Engineer: The target is a cell wall hydrolase SleB domain-containing protein from Eubacteriales.

Target sequence: MSESDIRLLARLITAEARGQPYAGQVAVGAVVMNRMRSKSFPDSVRAVIYQPGQFEPVANGHINTEPTETALKAARAAAAGEDPTGGALYFFNPAKTSNAFLWRRPHKVTIGDHRFTS

Starting nanobody, numbered sequentially along the chain: QVQLQESGGGLVQAGSSLRLACAATGSISSFNFVGWYRQAPGKQRGMVAIIFRSGSILYADSVKGRFTISRDNAKNTVYLQMNSLKPEDTATYYCHAYRRRRSRSDGPDINYWGQGTQVTVSS

The predicted pose of the binder on its target:
């Protein structure tokens, strides 16, 4: 991955997981990496992150916010292959979403406030 | 096929220690990680501690400083030392091993789970 890709991943982590434990920030980064390797998703970090309708921070512009140092560390760990979710493809905060598709997906693990699913 | 067998659970008083062991029937060094997860009644399964092939370790914030994960590759065993146990630590503890397939044509990732060991911490 390029440095620019790592910074983009860190911006997504910042927008999606600010205030979450470090393991949860690594897990968000790992979801993007897992998608990149899945036949169901685009095969680059940029294409996964900008896939229409997938990440609210892309739609509302929060993706353009400078990344935190913690999110940069988490992005590098995820890019190096650290994945505490065991291959999760989706995540959501149950307190913040009523999306039926996400709620129906098989649970893999909860880390912080996020539920990570297949 | 790799099988994972947990041991070391039990009923203990708050403030006590326990050491969980996860014995694998095959080499644990082949997995991207081996770790401990837990599930309390009515809750979703959550990450407790993971040791990656590289030796990097992640802990849940709620157990940092109290729990220690370690690995013995010669015995194909991963341990969880749990100190200063609290009633909130009461759960079934599962060993989990994960190996990522290297290519899209290799089929799905491999996830092995143990059957679980109960840890109950009374006040």
């Amino acid at each position: 991955m390029s440095e620019s890709d790592i910074r983009l991943l860190a911006r997504l982590i910042t927008a999606e997981a600010r205030g979450q434990p470090y393991a949860g920030q690594v897990a968000v980064g790992a979801v993007v990496m897992n998608r990149m390797r899945s036949k169901s998703f685009p095969d680059s970090v940029r294409a996964v992150i900008y896939q229409p309708g997938q990440f609210e921070p892309v739609a509302n512009g929060h993706i353009n916010t400078e990344p935190t140092e913690t999110a940069l560390k988490a992005a590098r760990a995820a890019a190096a292959g650290e994945d505490p979710t065991g291959g999760a493809l989706y995540f959501f905060n149950p307190a913040k979403t009523s999306n039926a598709f996400l709620w129906r997906r098989p649970h893999k693990v909860t880390i912080g406030d996020h539920r990570f699913t297949s | 096929q790799v099988q994972l067998q947990e041991s070391g659970g039990g009923l203990v008083q708050a403030g006590s220690s326990l050491r969980l062991a996860c014995a694998a029937t095959g080499s644990i060094s082949s997995f991207n990680f081996v770790g401990w997860y837990r599930q309390a009644p009515g809750k979703q399964r959550g990450m407790v501690a993971i040791i990656f092939r590289s030796g990097s370790i992640l802990y849940a914030d709620s157990v940092k400083g109290r729990f220690t994960i370690s690995r013995d590759n010669a015995k194909n065993t991963v341990y969880l030392q749990m100190n200063s146990l609290k009633p909130e630590d009461t759960a079934t503890y599962y060993c989990h091993a994960y190996r990522r397939r290297r290519s899209r044509s290799d089929g799905p990732d491999i996830n092995y789970w143990g059957q679980g060991t109960q840890v109950t911490v009374s006040s």

Analyst: All structures and binding outcomes here are predictions, with no affinity measurements behind them.

Engineer: What does Tyr98Asn + Arg104Gln do in the binder's CDR3?

Analyst: Predicted affinity decreases. Tyr98 lies against the target's Gly86 and Gly87, whereas asparagine only grazes Gly86. Arg104 hydrogen-bonds to the backbone of the target's Met36 and Arg37, while glutamine merely rests against Arg37. Both replacements lose contacts, so either could be responsible. The starting design remains the parent sequence.

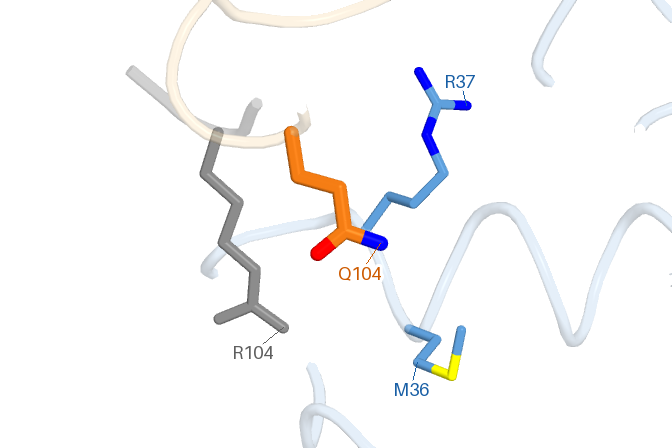
Arg104Gln near the target's Met36 and Arg37, with the old binder laid onto the new pose, the old side chain gray, the new one orange and target residues blue. Here and below, any dashes link polar atoms that lie close in one sampled model; the description keeps to bonds found in a majority of the models.

Engineer: And Phe52Lys, in CDR2?

Analyst: Predicted binding is sharply reduced, and the model cannot place the binder reliably. Phe52 rests against the target's Glu82 and Asp83. Lysine might seem a natural partner for those acids, but the broad ring surface apparently matters more than charge here.

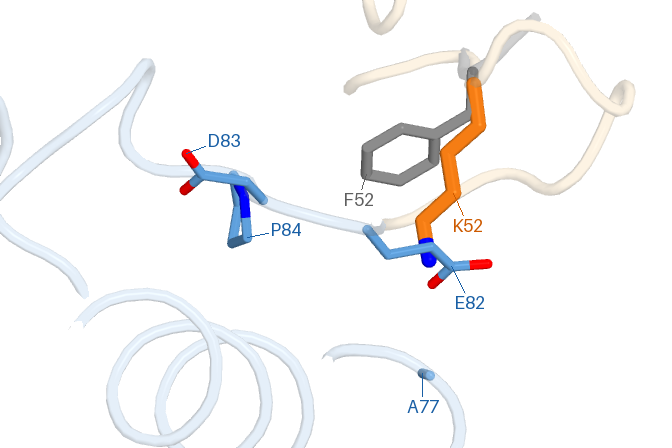
Phe52Lys laid onto the earlier pose, with the target's Ala77, Glu82, Asp83 and Pro84.

Engineer: How does Ile50Phe, also in CDR2, compare?

Analyst: It scores far below the parent sequence, with no dependable binding geometry. Ile50 makes a hydrophobic contact with the target's Pro84, and a phenyl ring may be the wrong shape for that space.

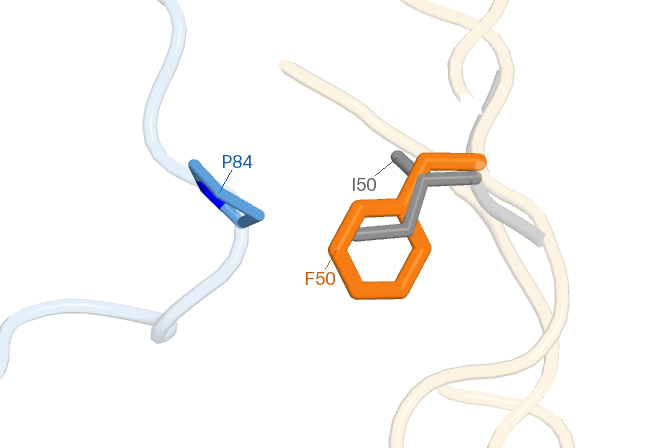
Ile50Phe beside the target's Pro84.

Engineer: What about Arg100Met in CDR3?

Analyst: By the model, this variant is much less likely to bind, and its placement is uncertain. Arg100 forms a salt bridge with the target's Asp83 and lies against its Arg37. Methionine would remove the repulsion from Arg37, but it also gives up the charged, hydrogen-bonding tip, which seems to be the greater cost.

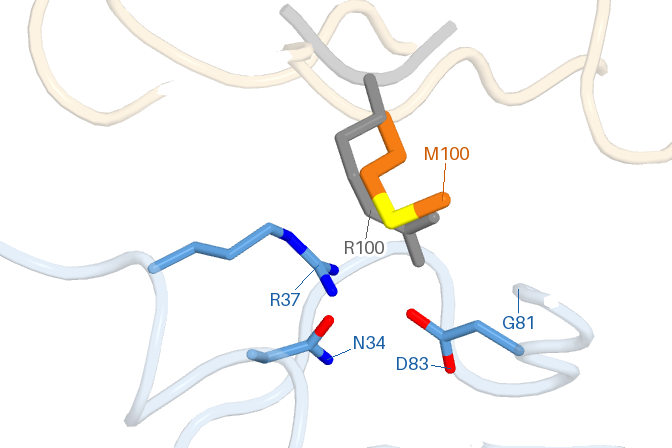
Arg100Met among the target's Asn34, Arg37, Gly81 and Asp83.

Engineer: What happens with Asn111Leu, further along CDR3?

Analyst: Predicted affinity drops steeply, and no convincing complex emerges. Asn111 only brushes the target's Gly86 and Lys108, so its contacts hardly explain this. Perhaps a polar side chain suits the nearby backbone or supports the binder's own loop.

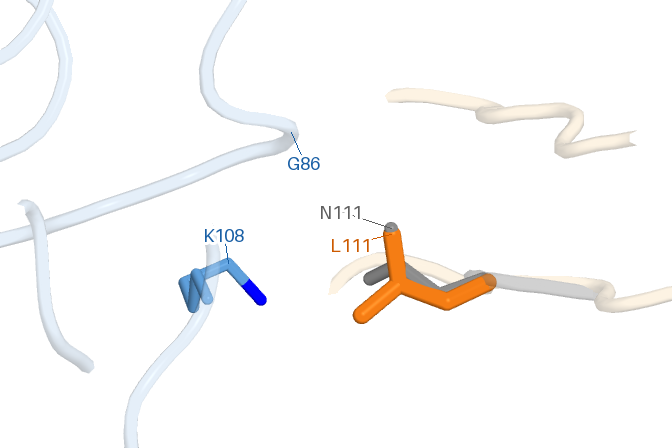
Asn111Leu near the target's Gly86 and Lys108.

Engineer: What does Ser56Arg do in CDR2?

Analyst: Predicted binding is improved. Serine's hydrogen bond to the target's Glu82 becomes a salt bridge, and the long arginine chain also lies along that glutamate, which plausibly explains the gain. In CDR3, Tyr98 gains a hydrogen bond to the target's Arg37, and Arg104 trades contact with the target's Lys39 for Asp43. This variant becomes the parent sequence.

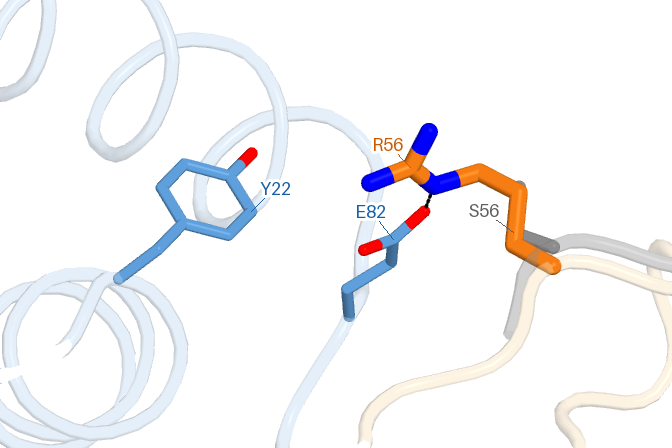
Ser56Arg with the target's Tyr22 and Glu82.

Engineer: With Arg56 in place, what about Ile110Lys in CDR3?

Analyst: Predicted binding is essentially unchanged. Neither side chain keeps in contact with the target, so the added charge has no evident partner. The binder's Arg45 and Tyr98 each lose a hydrogen bond at little apparent cost. The mutation is not kept.

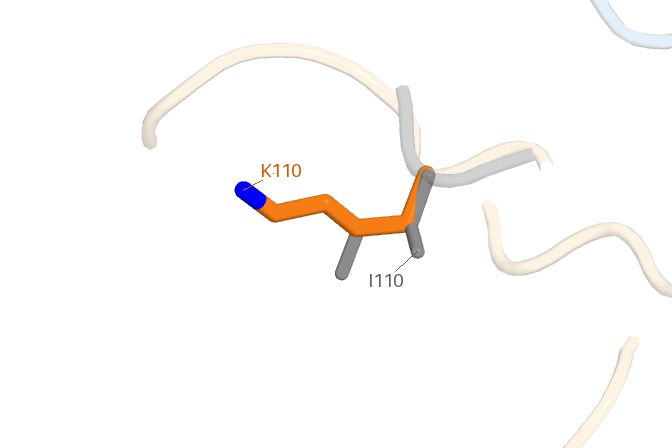
Ile110Lys, with no target residue close enough to be drawn.

Engineer: How does Tyr98Gly fare?

Analyst: It scores below the parent sequence. Glycine gives up both the hydrogen bond to the target's Arg37 and the ring contact with Gly86 and Gly87. The binder's Phe33 also loses its target contacts, and gains by its Arg100 and Arg101 do not compensate. Glycines leave their backbone exposed, and a flat ring probably covers it well.

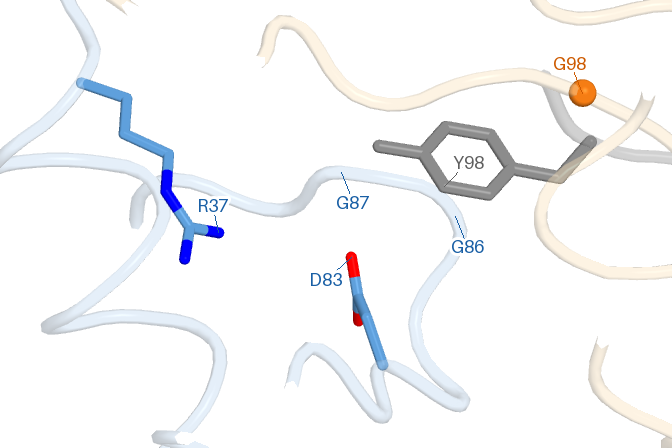
Tyr98Gly with the target's Arg37, Asp83, Gly86 and Gly87.

Engineer: And Tyr98Phe?

Analyst: Predicted affinity holds about level. Phenylalanine cannot hydrogen-bond to the target's Arg37, but it still covers Gly86 and Gly87. Set beside the glycine variant, this suggests that the ring matters and the hydroxyl is dispensable. Tyr98 stays.

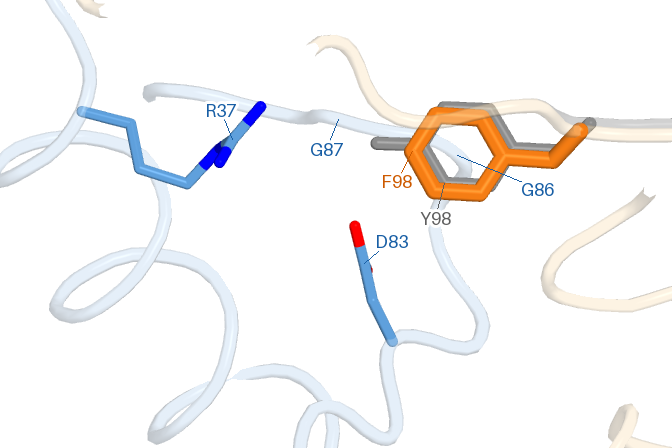
Tyr98Phe with the target's Arg37, Asp83, Gly86 and Gly87.

Engineer: What comes of Asn111His?

Analyst: It scores about the same as the parent sequence, which is retained. Asn111 now hydrogen-bonds to the backbone of the target's Gly86, and histidine preserves that bond while adding some packing. Leucine has no side-chain donor, which may be why the two replacements differ.

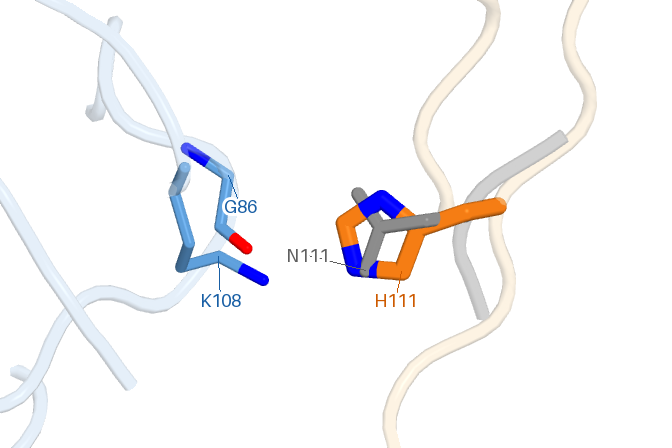
Asn111His near the target's Gly86 and Lys108.

Engineer: What about Arg100Trp + Arg101Trp in CDR3?

Analyst: The pair is far less likely to bind, by the model, which finds no trustworthy arrangement. Arg100 lies against the target's Arg37, and Arg101 just reaches it. Tryptophan can stack with arginine, but two bulky rings may crowd this loop. The effects cannot be separated, although the methionine variant already suggests that Arg100 is hard to replace.

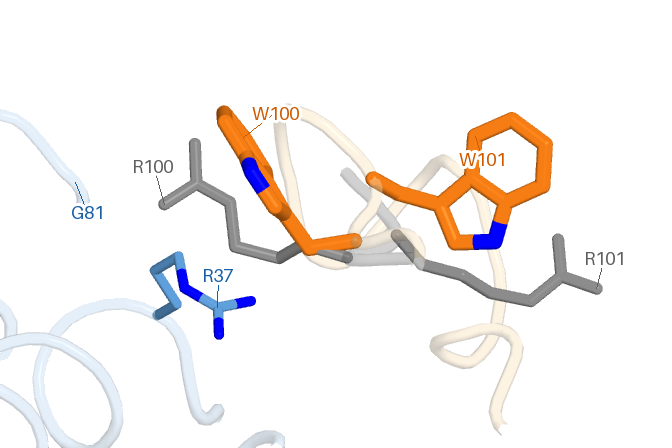
Arg100Trp + Arg101Trp laid onto the earlier pose, with the target's Arg37 and Gly81.

Engineer: How does Phe52Tyr compare?

Analyst: There is no clear change in predicted binding. The ring still meets the target's Glu82, and a hydrogen bond to the Asp83 backbone replaces packing against that residue. Meanwhile the binder's Phe33 loses touch with the target's Asp83 and Pro84. Either ring seems acceptable, and Phe52 stays.

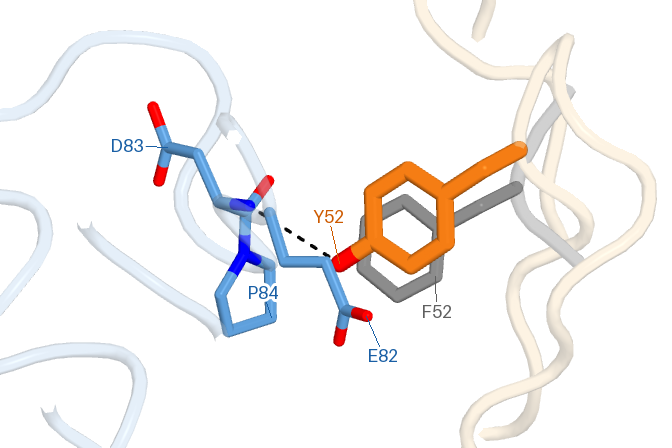
Phe52Tyr with the target's Glu82, Asp83 and Pro84.

Engineer: And Ile50Leu?

Analyst: Predicted affinity decreases. Leucine still touches the target's Pro84, though the backbone of the binder's Arg45 loses a hydrogen bond to the target's His107. That bond also disappears in neutral variants, so it is a poor explanation. Since phenylalanine is disfavored too, isoleucine's particular branching may fit best.

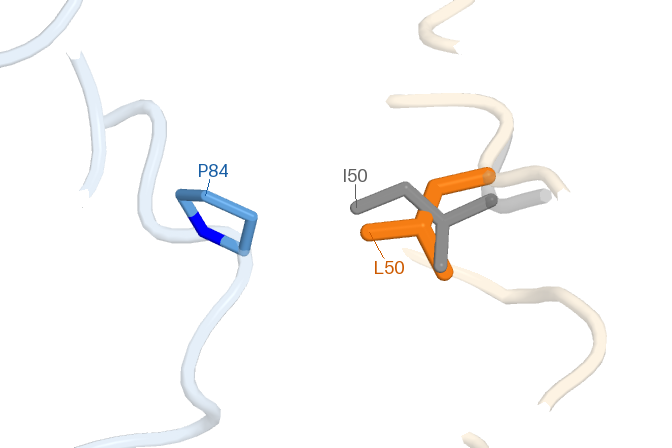
Ile50Leu beside the target's Pro84.

Engineer: What does Ser105Asp do in CDR3?

Analyst: It scores roughly level with the parent sequence and is not adopted. Serine grazes the target's Lys39, and aspartate forms a salt bridge with it. However, the binder's neighboring Arg104 loses its hydrogen bond to the target's Met36 backbone, and Arg45 and Met47 lose contacts too, so the changes may cancel.

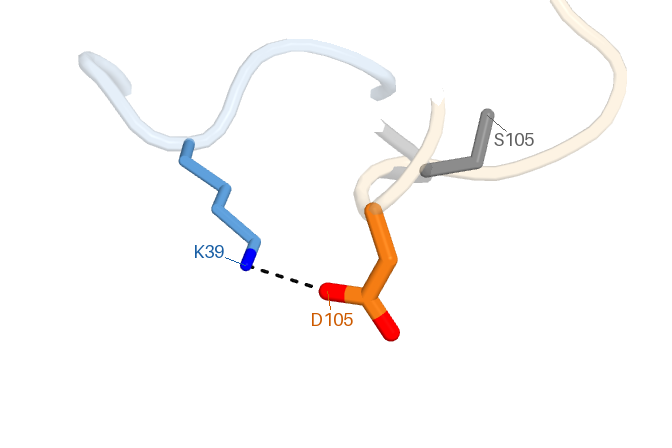
Ser105Asp beside the target's Lys39.

Engineer: What about Arg104Leu?

Analyst: Predicted binding is greatly reduced. Arg104 hydrogen-bonds to the backbone of the target's Met36 and Ser38 and lies against Arg37 and Asp43, while leucine makes only a glancing contact with Arg37. Arginine's reach and multiple donors probably anchor CDR3 here, consistent with the earlier variant containing Gln104.

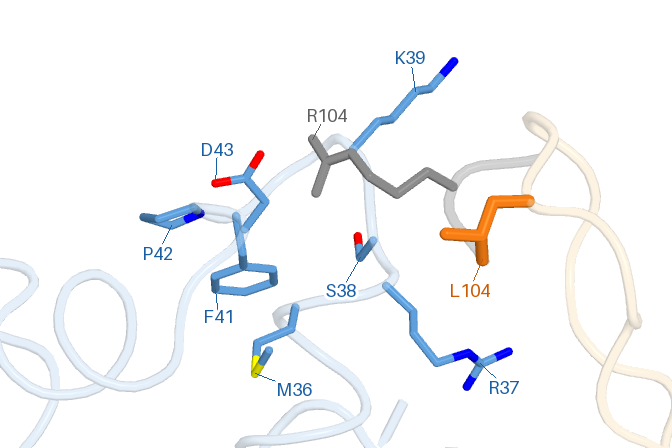
Arg104Leu with the target's stretch from Met36 to Asp43.

Engineer: How does Phe33Leu fare in CDR1?

Analyst: Predicted affinity increases. Phenylalanine touches the target's Asp83, Pro84 and Gly86, whereas leucine touches only Pro84, and the binder's Leu58 also loses contact with that proline. The contacts do not explain the gain, though a smaller side chain might ease crowding. This is the new parent sequence.

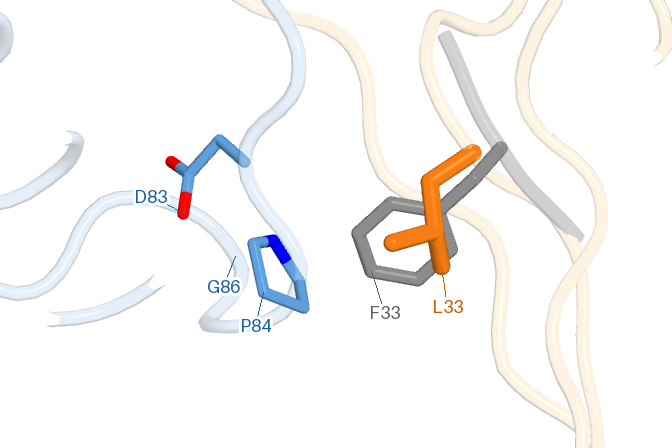
Phe33Leu with the target's Asp83, Pro84 and Gly86.

Engineer: What happens with Leu33Ser + Ile57Leu, in CDR1 and CDR2?

Analyst: The variant scores far above the parent sequence and replaces it. Ser33 gives up the contact with the target's Pro84 and only skims Asp83, while position 57 has no lasting target contact before or after. The binder's Leu58 returns to Pro84, but its Arg45, Met47 and Asp109 lose contacts. Less bulk at position 33 may help again, yet neither mutation is tested alone, so neither can take the credit.

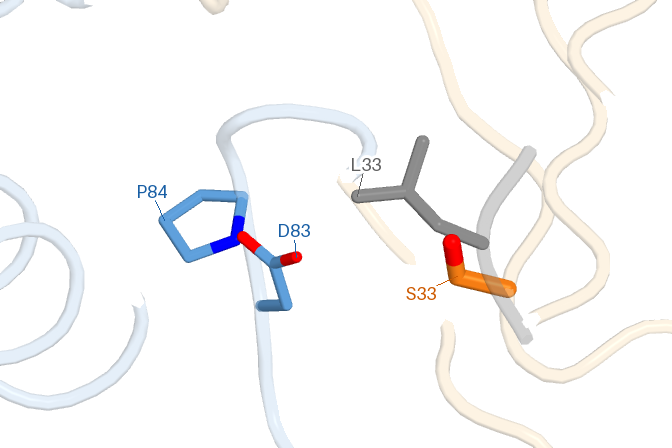
Leu33Ser near the target's Asp83 and Pro84.

Engineer: And Arg101Asp + Asn111Tyr in CDR3?

Analyst: Predicted affinity falls sharply. Arg101 rests against the target's Arg37, but aspartate makes no stable contact despite its complementary charge. Tyr111 loses asparagine's hydrogen bond to the target's Gly86 backbone, perhaps because it is too large, and the binder's Tyr98 loses one to the target's Asp83. Either mutation could be responsible, and neither is kept.

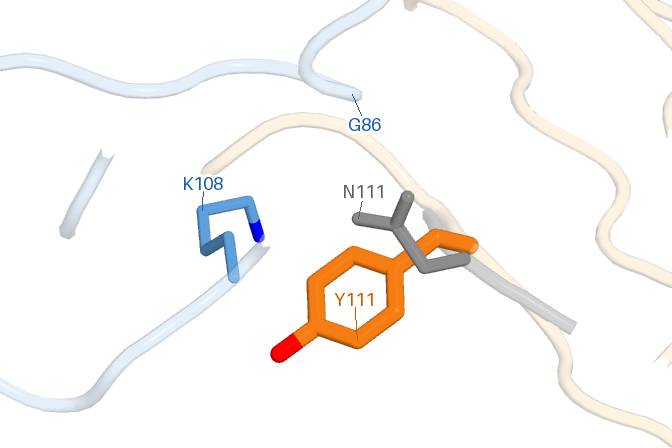
Asn111Tyr near the target's Gly86 and Lys108.

Engineer: Which design is best overall?

Analyst: The one carrying Phe33Ser + Ser56Arg + Ile57Leu. Its predicted binding is far better than that of the starting design, and its interface is modelled with confidence.

Final sequence: QVQLQESGGGLVQAGSSLRLACAATGSISSFNSVGWYRQAPGKQRGMVAIIFRSGRLLYADSVKGRFTISRDNAKNTVYLQMNSLKPEDTATYYCHAYRRRRSRSDGPDINYWGQGTQVTVSS

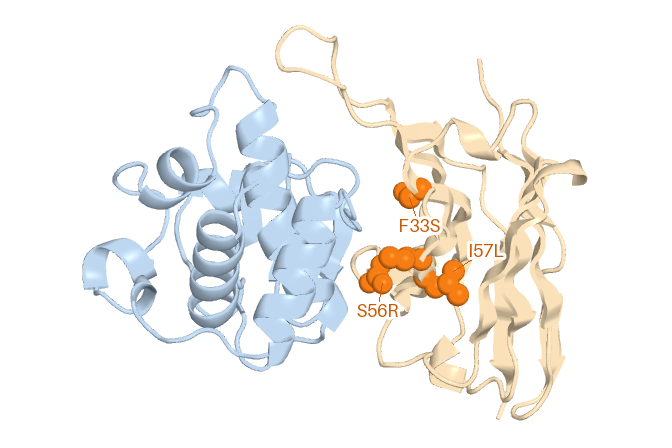
The whole final complex, with the target pale blue, the binder pale orange and side chains that differ from the start as orange spheres.

Engineer: What does this target want from a binder?

Analyst: The predictions favor close coverage of the target's loop from Gly81 to Gly87. On the binder, that means isoleucine at 50 against Pro84, an aromatic ring at 52 and arginine at 56 against Glu82, and a ring at 98 over the Gly86 and Gly87 backbone. Position 111 suits asparagine or histidine, both able to hydrogen-bond to Gly86. Position 33 appears to prefer something smaller than phenylalanine, although serine is seen only alongside Leu57.

The model also favors arginine at binder positions 100 and 104. In the final design, Arg100 bonds to the target's Gly81 backbone, and Arg104 to the backbone of its Met36, Ser38 and Phe41. The binder's Tyr37, Gln44, Arg45 and Met47 meet the target from His107 to Arg115, and its Leu58 covers the target's Tyr22, Ala23 and Pro84, but these positions are untested.

The predictions argue against hydrophobic replacements for Arg100, Arg104 or Asn111, removing the rings at 52 or 98, and reshaping Ile50. Charge matching alone is an unreliable guide: predicted binding improves with Arg56, stays level with Asp105 and drops sharply with Lys52.